# Nanobody designs against a bacterial DUF4160 domain-containing protein

Target, the DUF4160 domain-containing protein: MSPTVFRDGEFRFFFFSREESRPHIHVSHPDGEAKFWLSPTVELARNIGLSSQRIKEAERLVETRQQEIIDAWNNHFCG

Starting nanobody, numbered sequentially along the chain: QVQLVESGGGLVQAGGSLRLSCTASGRTVDNFDFAWFRQAPGKEREFLATVDWRRGRTYYMDSVKGRFTISRDKGKNTVYLQMDSLKPEDTAVYYCTAVEDGKPYEEYWGQGTQVTVSS

Predicted starting complex, target first:
């Protein structure tokens, strides 16, 4: 049970678990799955299967909505 | 270096079941996530499911949720894909993959195992 934070096209952005204290978000796509750190800056943490193009697309979406995602993270795990 | 070896593929009748195995060797995989992909002839590779090694948390694409189960056995250093209610459209080469957290450009892939589902 992995709550969706938002979707864009074939990307689904969601929280998986809080095994790490550093805020992060997962993204799934038919081509693969990745994880991004949210702070202090958006940074790719892990990738399985996504091309460099897909990673750049996902990273841009996370950067554009970074504060919204951090707020959602805090509400989900800290609130 | 991590080596991944898939096994358990074969021919099965529609409605049947298979369990694929992916055995990891070469180094500890404690900080790795594992995934299964498949590729049917003439189609793009498709991501199916992932499991994190340390905690065993799983994620499934909707196309296989409810029919496929990903799991791992730390004692055997092995990841499994249990495939139930198989359909002819599940016919493909199935690949095991792994990536270490924090090293997003160092993906490891197995050579694949063929699954053929006959009607």
């Amino acid at each position: 049970m992995s709550p969706t934070v938002f979707r864009d096209g074939e990307f689904r952005f969601f929280f998986f678990s809080r095994e790490e204290s550093r805020p992060h978000i997962h993204v799934s796509h038919p081509d693969g799955e990745a994880k991004f750190w949210l702070s202090p800056t958006v940074e790719l943490a892990r990738n399985i299967g996504l091309s460099s193009q897909r990673i750049k697309e996902a990273e841009r979406l996370v950067e554009t909505r970074q504060q919204e995602i951090i707020d959602a993270w805090n509400n989900h795990f800290c609130g | 270096q991590v080596q991944l070896v898939e096994s358990g593929g074969g021919l099965v009748q529609a409605g049947g079941s298979l369990r694929l195995s992916c055995t990891a060797s070469g180094r500890t995989v404690d900080n790795f996530d594992f995934a299964w992909f498949r590729q049917a002839p003439g189609k793009e590779r498709e991501f199916l499911a992932t499991v994190d090694w340390r905690r065993g948390r799983t994620y499934y694409m909707d196309s296989v949720k409810g029919r496929f189960t990903i799991s791992r056995d730390k004692g055997k250093n092995t990841v499994y894909l249990q495939m139930d209610s198989l359909k002819p459209e599940d016919t493909a080469v199935y690949y095991c993959t792994a990536v270490e957290d924090g090293k997003p450009y160092e993906e490891y892939w197995g050579q694949g195992t063929q699954v053929t589902v006959s009607s």

All structures and outcomes here are computed predictions, not measurements of binding.

## CDR3 and the target strand around Arg46

Carrying P104Q, the predicted complex appears far less stable than the starting design, which remains the current lead. The binder's Pro104, in CDR3, rests against target Leu44, Ala45 and Arg46, whereas the glutamine version cannot be placed on the target with confidence. Proline offers a compact nonpolar surface and restricts the backbone, so it may help hold nearby binder Gly102 in its backbone hydrogen bond with target Ala45.

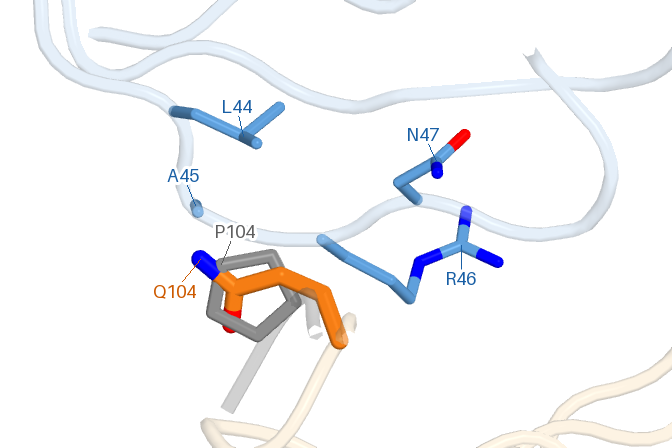
P104Q beside target Leu44, Ala45, Arg46 and Asn47, with the old side chain in gray, the new one in orange and the target's residues in blue. Each close-up shows one of several predicted models, with close polar atoms joined by dashes; a bond that most other predictions lack is treated as absent in the text.

Once D101E is made, the predicted interaction is about as strong as in the current lead, and the change is not kept. Either acid at this CDR3 position forms a salt bridge with target Lys35 while lying near the like charge of target Glu20. The site seems to accommodate the extra methylene without gaining from it.

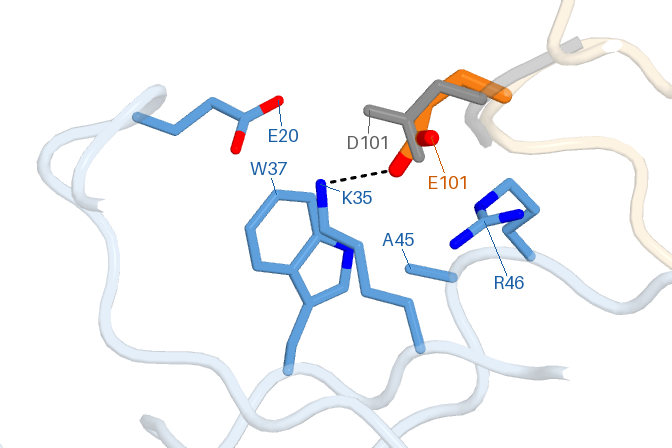
D101E with target Glu20, Lys35, Trp37 and Arg46.

D33N/P104L/E107Y is expected to weaken binding severely and is dropped. In the current lead, CDR1 Asp33 forms a salt bridge with target Arg46, while CDR3 Glu107 hydrogen-bonds to target Asn47 and the backbone of Gly49 and lies against Ile48. This design removes those acids along with the proline and yields no reliable pose. Losing Pro104 could be enough, given P104Q, but the changes cannot be separated.

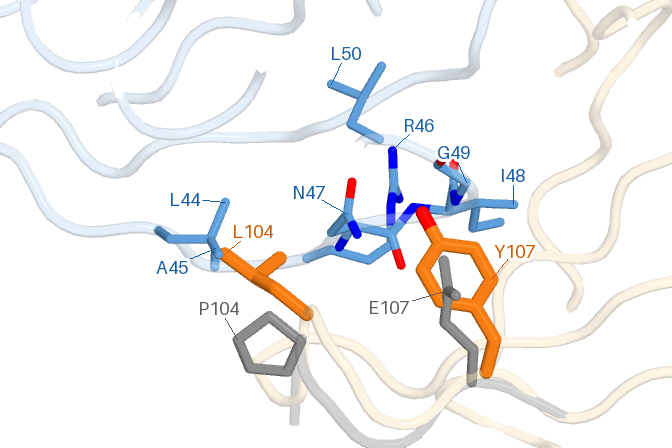
P104L and E107Y laid onto the earlier design's pose, near target Leu44 through Leu50.

The bottom line on D33Y/D101E/P104S is much poorer predicted binding, so the starting design stays in place. There is again no trustworthy pose from which to read new contacts. Since D101E is neutral alone, suspicion falls on the bulky tyrosine replacing the binder's contact with target Arg46, on the loss of proline against target Leu44, or on both.

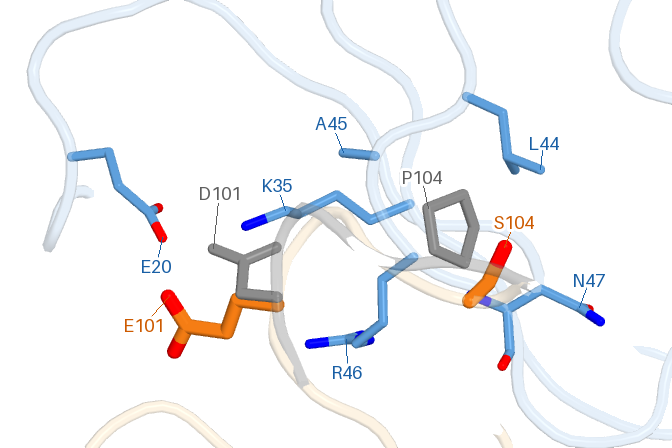
P104S and D101E laid onto the earlier design's pose, near target Glu20, Lys35 and Leu44 through Asn47.

## CDR1, CDR2 and the charged residues around them

Carrying D33A/R55Y/R57D, the modelled complex appears far more stable, and this design becomes the current lead. Binder Ala33 still touches target Arg46, giving up the salt bridge but also escaping the like charge of target Glu33. Arg46 now pairs with the binder's Asp52 and Asp101 instead.

In CDR2, Tyr55 lies against target Glu19 and Glu20, where arginine reached only Glu19. Asp57 keeps the old contact with target Phe16 and adds Ser17, hydrogen-bonding to its backbone. Relief of repulsion and a closer fit to this target loop are both plausible explanations, and no one change can take the credit.

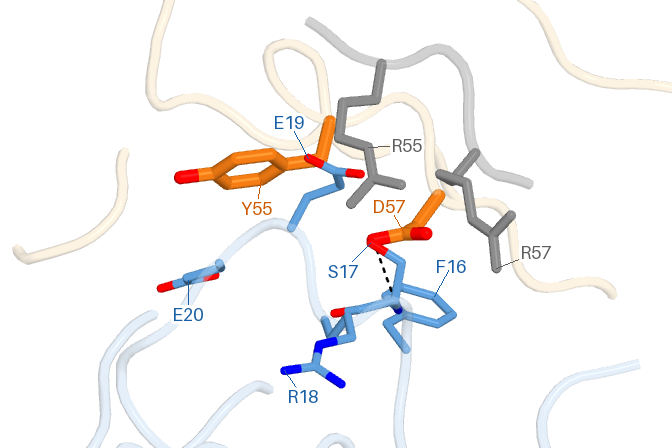
R57D and R55Y along the target loop from Phe16 to Glu20.

Once Y55D is made, the predicted interaction is weaker than in the current lead, and the tyrosine stays. Binder Asp55 forms a salt bridge with target Arg18 but leaves Glu19 and Glu20. Elsewhere, binder Phe47 picks up target Asp31 and binder Asp52 picks up Phe16. These gains apparently do not repay the loss of the ring, perhaps because another negative charge suits an acidic loop poorly.

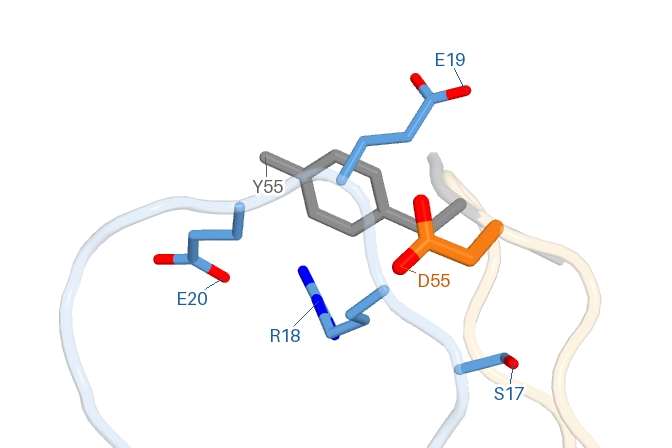
Y55D with target Ser17, Arg18, Glu19 and Glu20.

A35I/Y59M/D101L is expected to weaken binding greatly and is set aside, with no dependable pose. In the current lead, CDR1 Ala35 touches target Ile48. CDR2 Tyr59 hydrogen-bonds to target Arg12 and Ser28 and lies against Phe14 and Phe16, while CDR3 Asp101 pairs with target Lys35 and Arg46. Methionine and leucine cannot reproduce those polar interactions, and isoleucine may crowd Ile48, though the share of each is unknown.

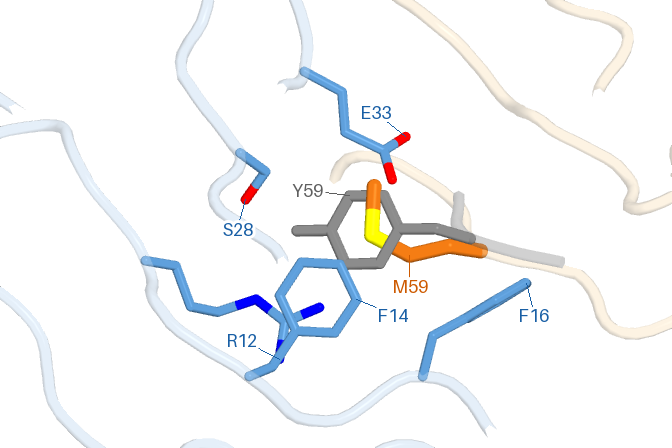
Y59M among target Arg12, Phe14, Phe16, Ser28 and Glu33.

The bottom line on A35S is improved predicted binding, making it the current lead. Binder Ser35 only grazes target Ile48, which alanine contacted more fully. Around it, binder Thr97 comes against Ile48, Val99 trades Ile48 for target Asn47, and framework Met61 reaches target Pro30. The serine's own contacts do not explain the gain, which may come from a small resettling of its neighbors.

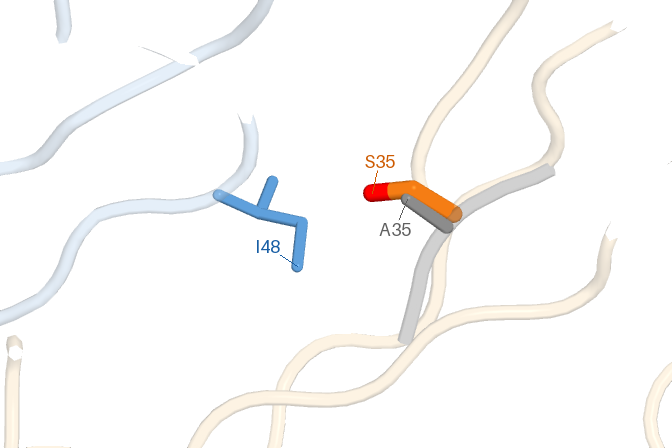
A35S next to target Ile48.

Carrying D101G, the predicted complex appears far less stable than the current lead, so the aspartate is retained. Glycine cannot form the salt bridges that binder Asp101 makes with target Lys35 and Arg46, and the pose becomes uncertain. With glutamate tolerated earlier, the likely requirement is a carboxylate, even beside target Glu20. Added flexibility in CDR3 may also contribute.

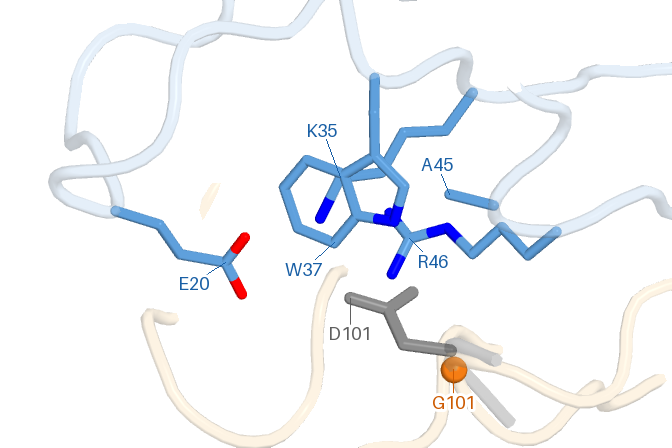
D101G with target Glu20, Lys35, Trp37 and Arg46.

Once Y55F is made, the modelled interaction is preserved at about the level of the current lead, which keeps its tyrosine. Binder Phe55 lies against target Glu19 and Glu20 just as Tyr55 does. The hydroxyl therefore seems dispensable, and the comparison with aspartate suggests that an uncharged ring is what suits this loop.

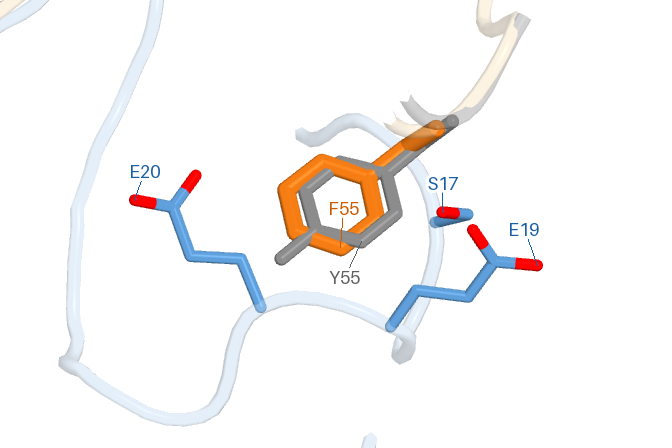
Y55F beside target Ser17, Glu19 and Glu20.

## CDR2 and the target surface around Phe14

S35F/T58I/Y59K is expected to weaken binding sharply and is not carried forward. The design has no convincing placement on the target. Binder Ser35 and Thr58 make only glancing contacts in the current lead, the first with target Ile48 and the second with target Ser2 and Phe16, but that need not mean there is room for larger groups. Lysine also replaces the binder's Tyr59 ring with a positive charge near target Arg12. Any of these could be responsible.

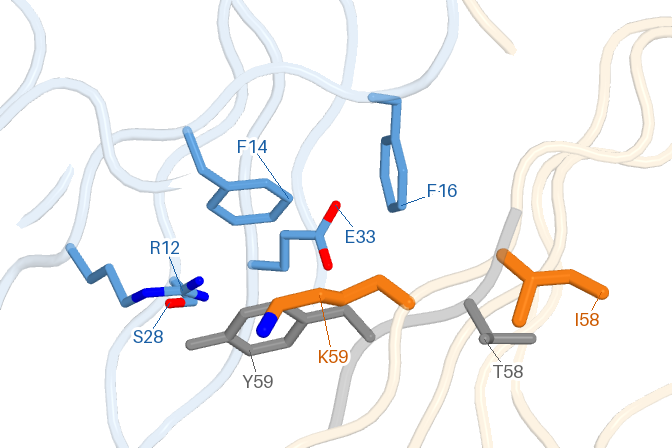
Y59K and T58I, shown with target Arg12, Phe14, Phe16, Ser28 and Glu33.

The bottom line on Y59R is much poorer predicted binding, and the current lead stands. Binder Arg59 still touches target Phe14 and Phe16 and forms a salt bridge with target Glu33, but the hydrogen bonds to Arg12 and Ser28 disappear.

The effects extend into the framework. Binder Phe47 gains contact with target Ile48 but loses its backbone hydrogen bond to Pro30, and binder Phe37 leaves target Gly32. Binder Glu44 moves away from the like charge of target Asp31, evidently too small a relief to compensate. This isolated change suggests that Tyr59 helps seat the wider interface.

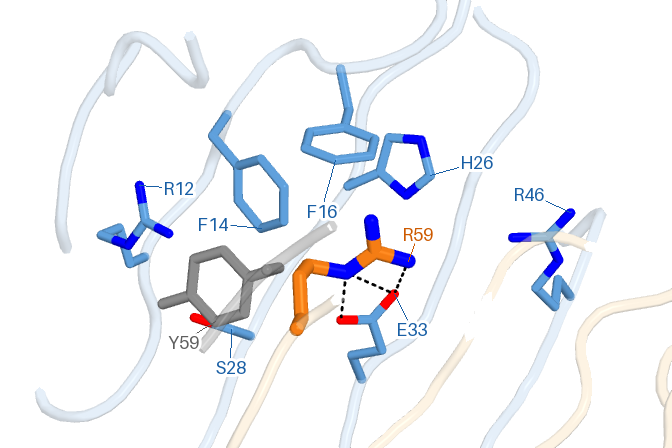
Y59R with target Arg12, Phe14, Phe16, Ser28 and Glu33.

Carrying D52L/Y59N/E107K, the modelled complex appears far less stable than the current lead and is rejected. The nanobody shifts on the target. Binder Leu52 touches target Phe16 in place of the salt bridge with Arg46. Binder Asn59 hydrogen-bonds to target Arg12 and Glu33 and stays against Phe14 and Phe16, but loses Ser28. Binder Lys107 merely touches target Asn47, where glutamate made a hydrogen bond and also reached Ile48.

The binder's Thr97 and Trp109 leave target Ile48 too, and Tyr55 leaves Glu20. The loss looks spread across the interface and cannot be assigned to one change.

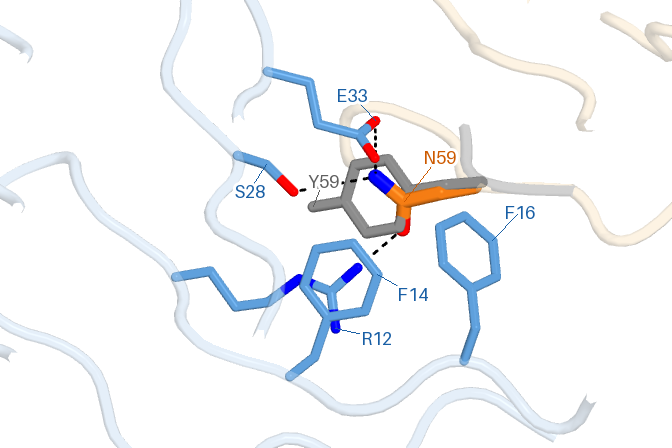
Y59N with target Arg12, Phe14, Phe16, Ser28 and Glu33.

Once D57N/Y59W/V99E is made, the predicted interaction is badly undermined, leaving no credible pose, and the current lead is unchanged. Binder Asp57 hydrogen-bonds to target Ser17 but sits near Glu19, so asparagine is chemically a mild swap that could ease repulsion. Tryptophan at binder position 59 is larger than tyrosine and lacks its hydroxyl, while glutamate puts a charge where CDR3 Val99 lies against target Arg46 and Asn47. These two seem likelier causes, though none of the changes is tested alone.

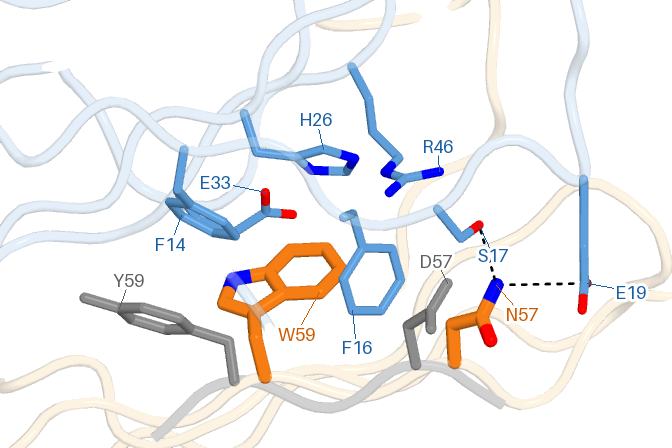
Y59W and D57N near target Phe14, Phe16, Ser17, Glu19 and Glu33.

## CDR3 beside target Ala45 and Arg46

T58V/E100W/P104T is expected to weaken binding greatly and is discarded, with its position on the target unresolved. Binder Thr58 only brushes target Ser2 and Phe16, and binder Glu100 is similarly marginal at target Ala45 and Arg46. Pro104 has firmer contacts, with target Leu44 and Arg46. Its removal fits the earlier proline replacements, although the bulky tryptophan or the lost threonine hydroxyl could add to the cost.

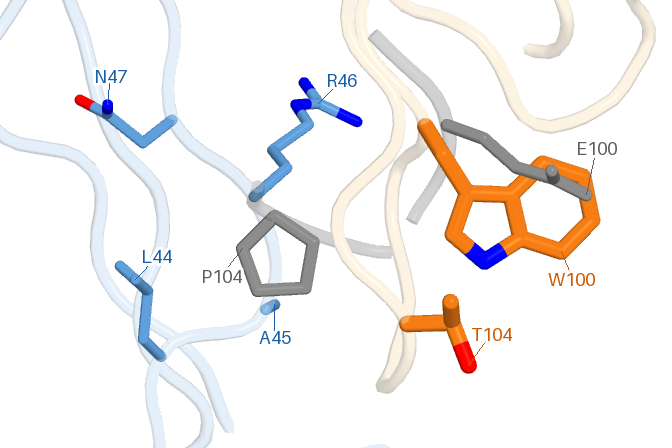
P104T and E100W laid onto the earlier design's pose, beside target Leu44 through Asn47.

The bottom line on V99A is improved predicted binding, and it becomes the current lead. Binder Ala99 keeps the contact with target Arg46 and gives up Asn47. Binder Asp52 also loses its salt bridge with Arg46, Pro104 leaves that same arginine, and Tyr55 leaves target Glu20. These losses do not account for an improvement, though a smaller side chain might let CDR3 settle with less strain.

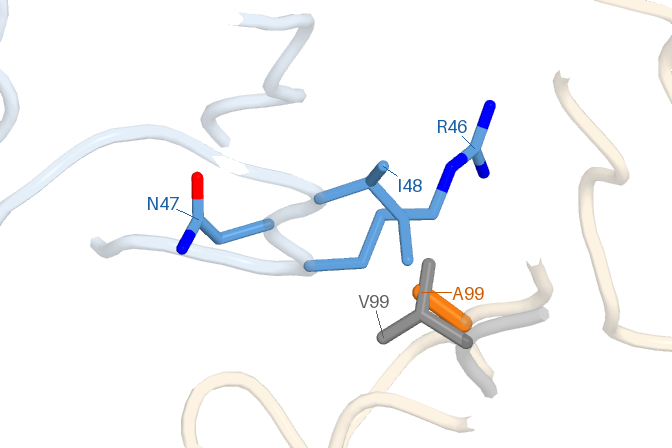
V99A beside target Arg46, Asn47 and Ile48.

## What this target wants from a binder

The best design overall carries D33A/A35S/R55Y/R57D/V99A. It has a confidently modelled interface and is predicted to bind far better than the starting nanobody.

Its sequence: QVQLVESGGGLVQAGGSLRLSCTASGRTVDNFAFSWFRQAPGKEREFLATVDWRYGDTYYMDSVKGRFTISRDKGKNTVYLQMDSLKPEDTAVYYCTAAEDGKPYEEYWGQGTQVTVSS

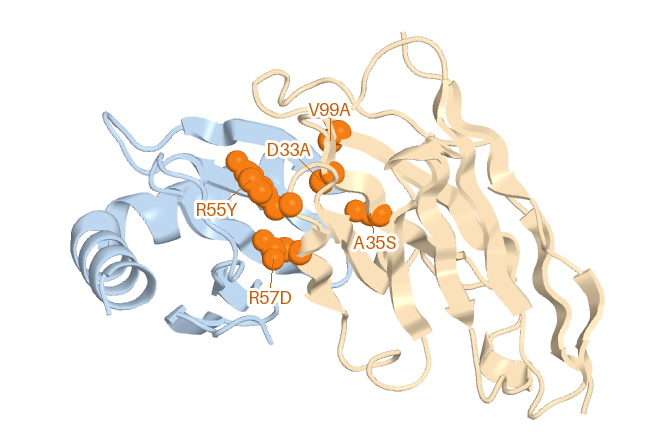
The whole final complex, with the target in pale blue, the binder in pale orange and the side chains that differ from the start as orange spheres.

The predictions most clearly favor keeping three binder positions, each supported by a single-residue change. Tyr59 lays its ring against target Phe14 and Phe16, touches Arg12 and hydrogen-bonds to Ser28. Position 101 calls for an acid facing target Lys35 and Arg46. Pro104 rests on target Leu44, near the backbone hydrogen bond between binder Gly102 and target Ala45.

Small side chains are favored at binder positions 35 and 99, serine near target Ile48 and alanine against Arg46. In CDR2, tyrosine or phenylalanine fares better than aspartate at 55. Binder Ala33 against target Arg46 and Asp57 bonded to target Ser17 are worth retaining, though their benefit is seen only together with R55Y.

Other contacts persist but are not tested individually. Framework Phe37 and Phe47 cover the target around Pro30 to Glu33, with Phe37 also reaching Ile48 and Gly49, and binder Glu107 hydrogen-bonds to target Asn47 and Gly49.

The predictions argue against replacing the binder's Tyr59 or Pro104, removing the acid at 101, or trading existing contacts for a new salt bridge, as Y55D and Y59R do. Bulky residues at binder positions 33 and 35 also warrant caution, although they appear only alongside other changes.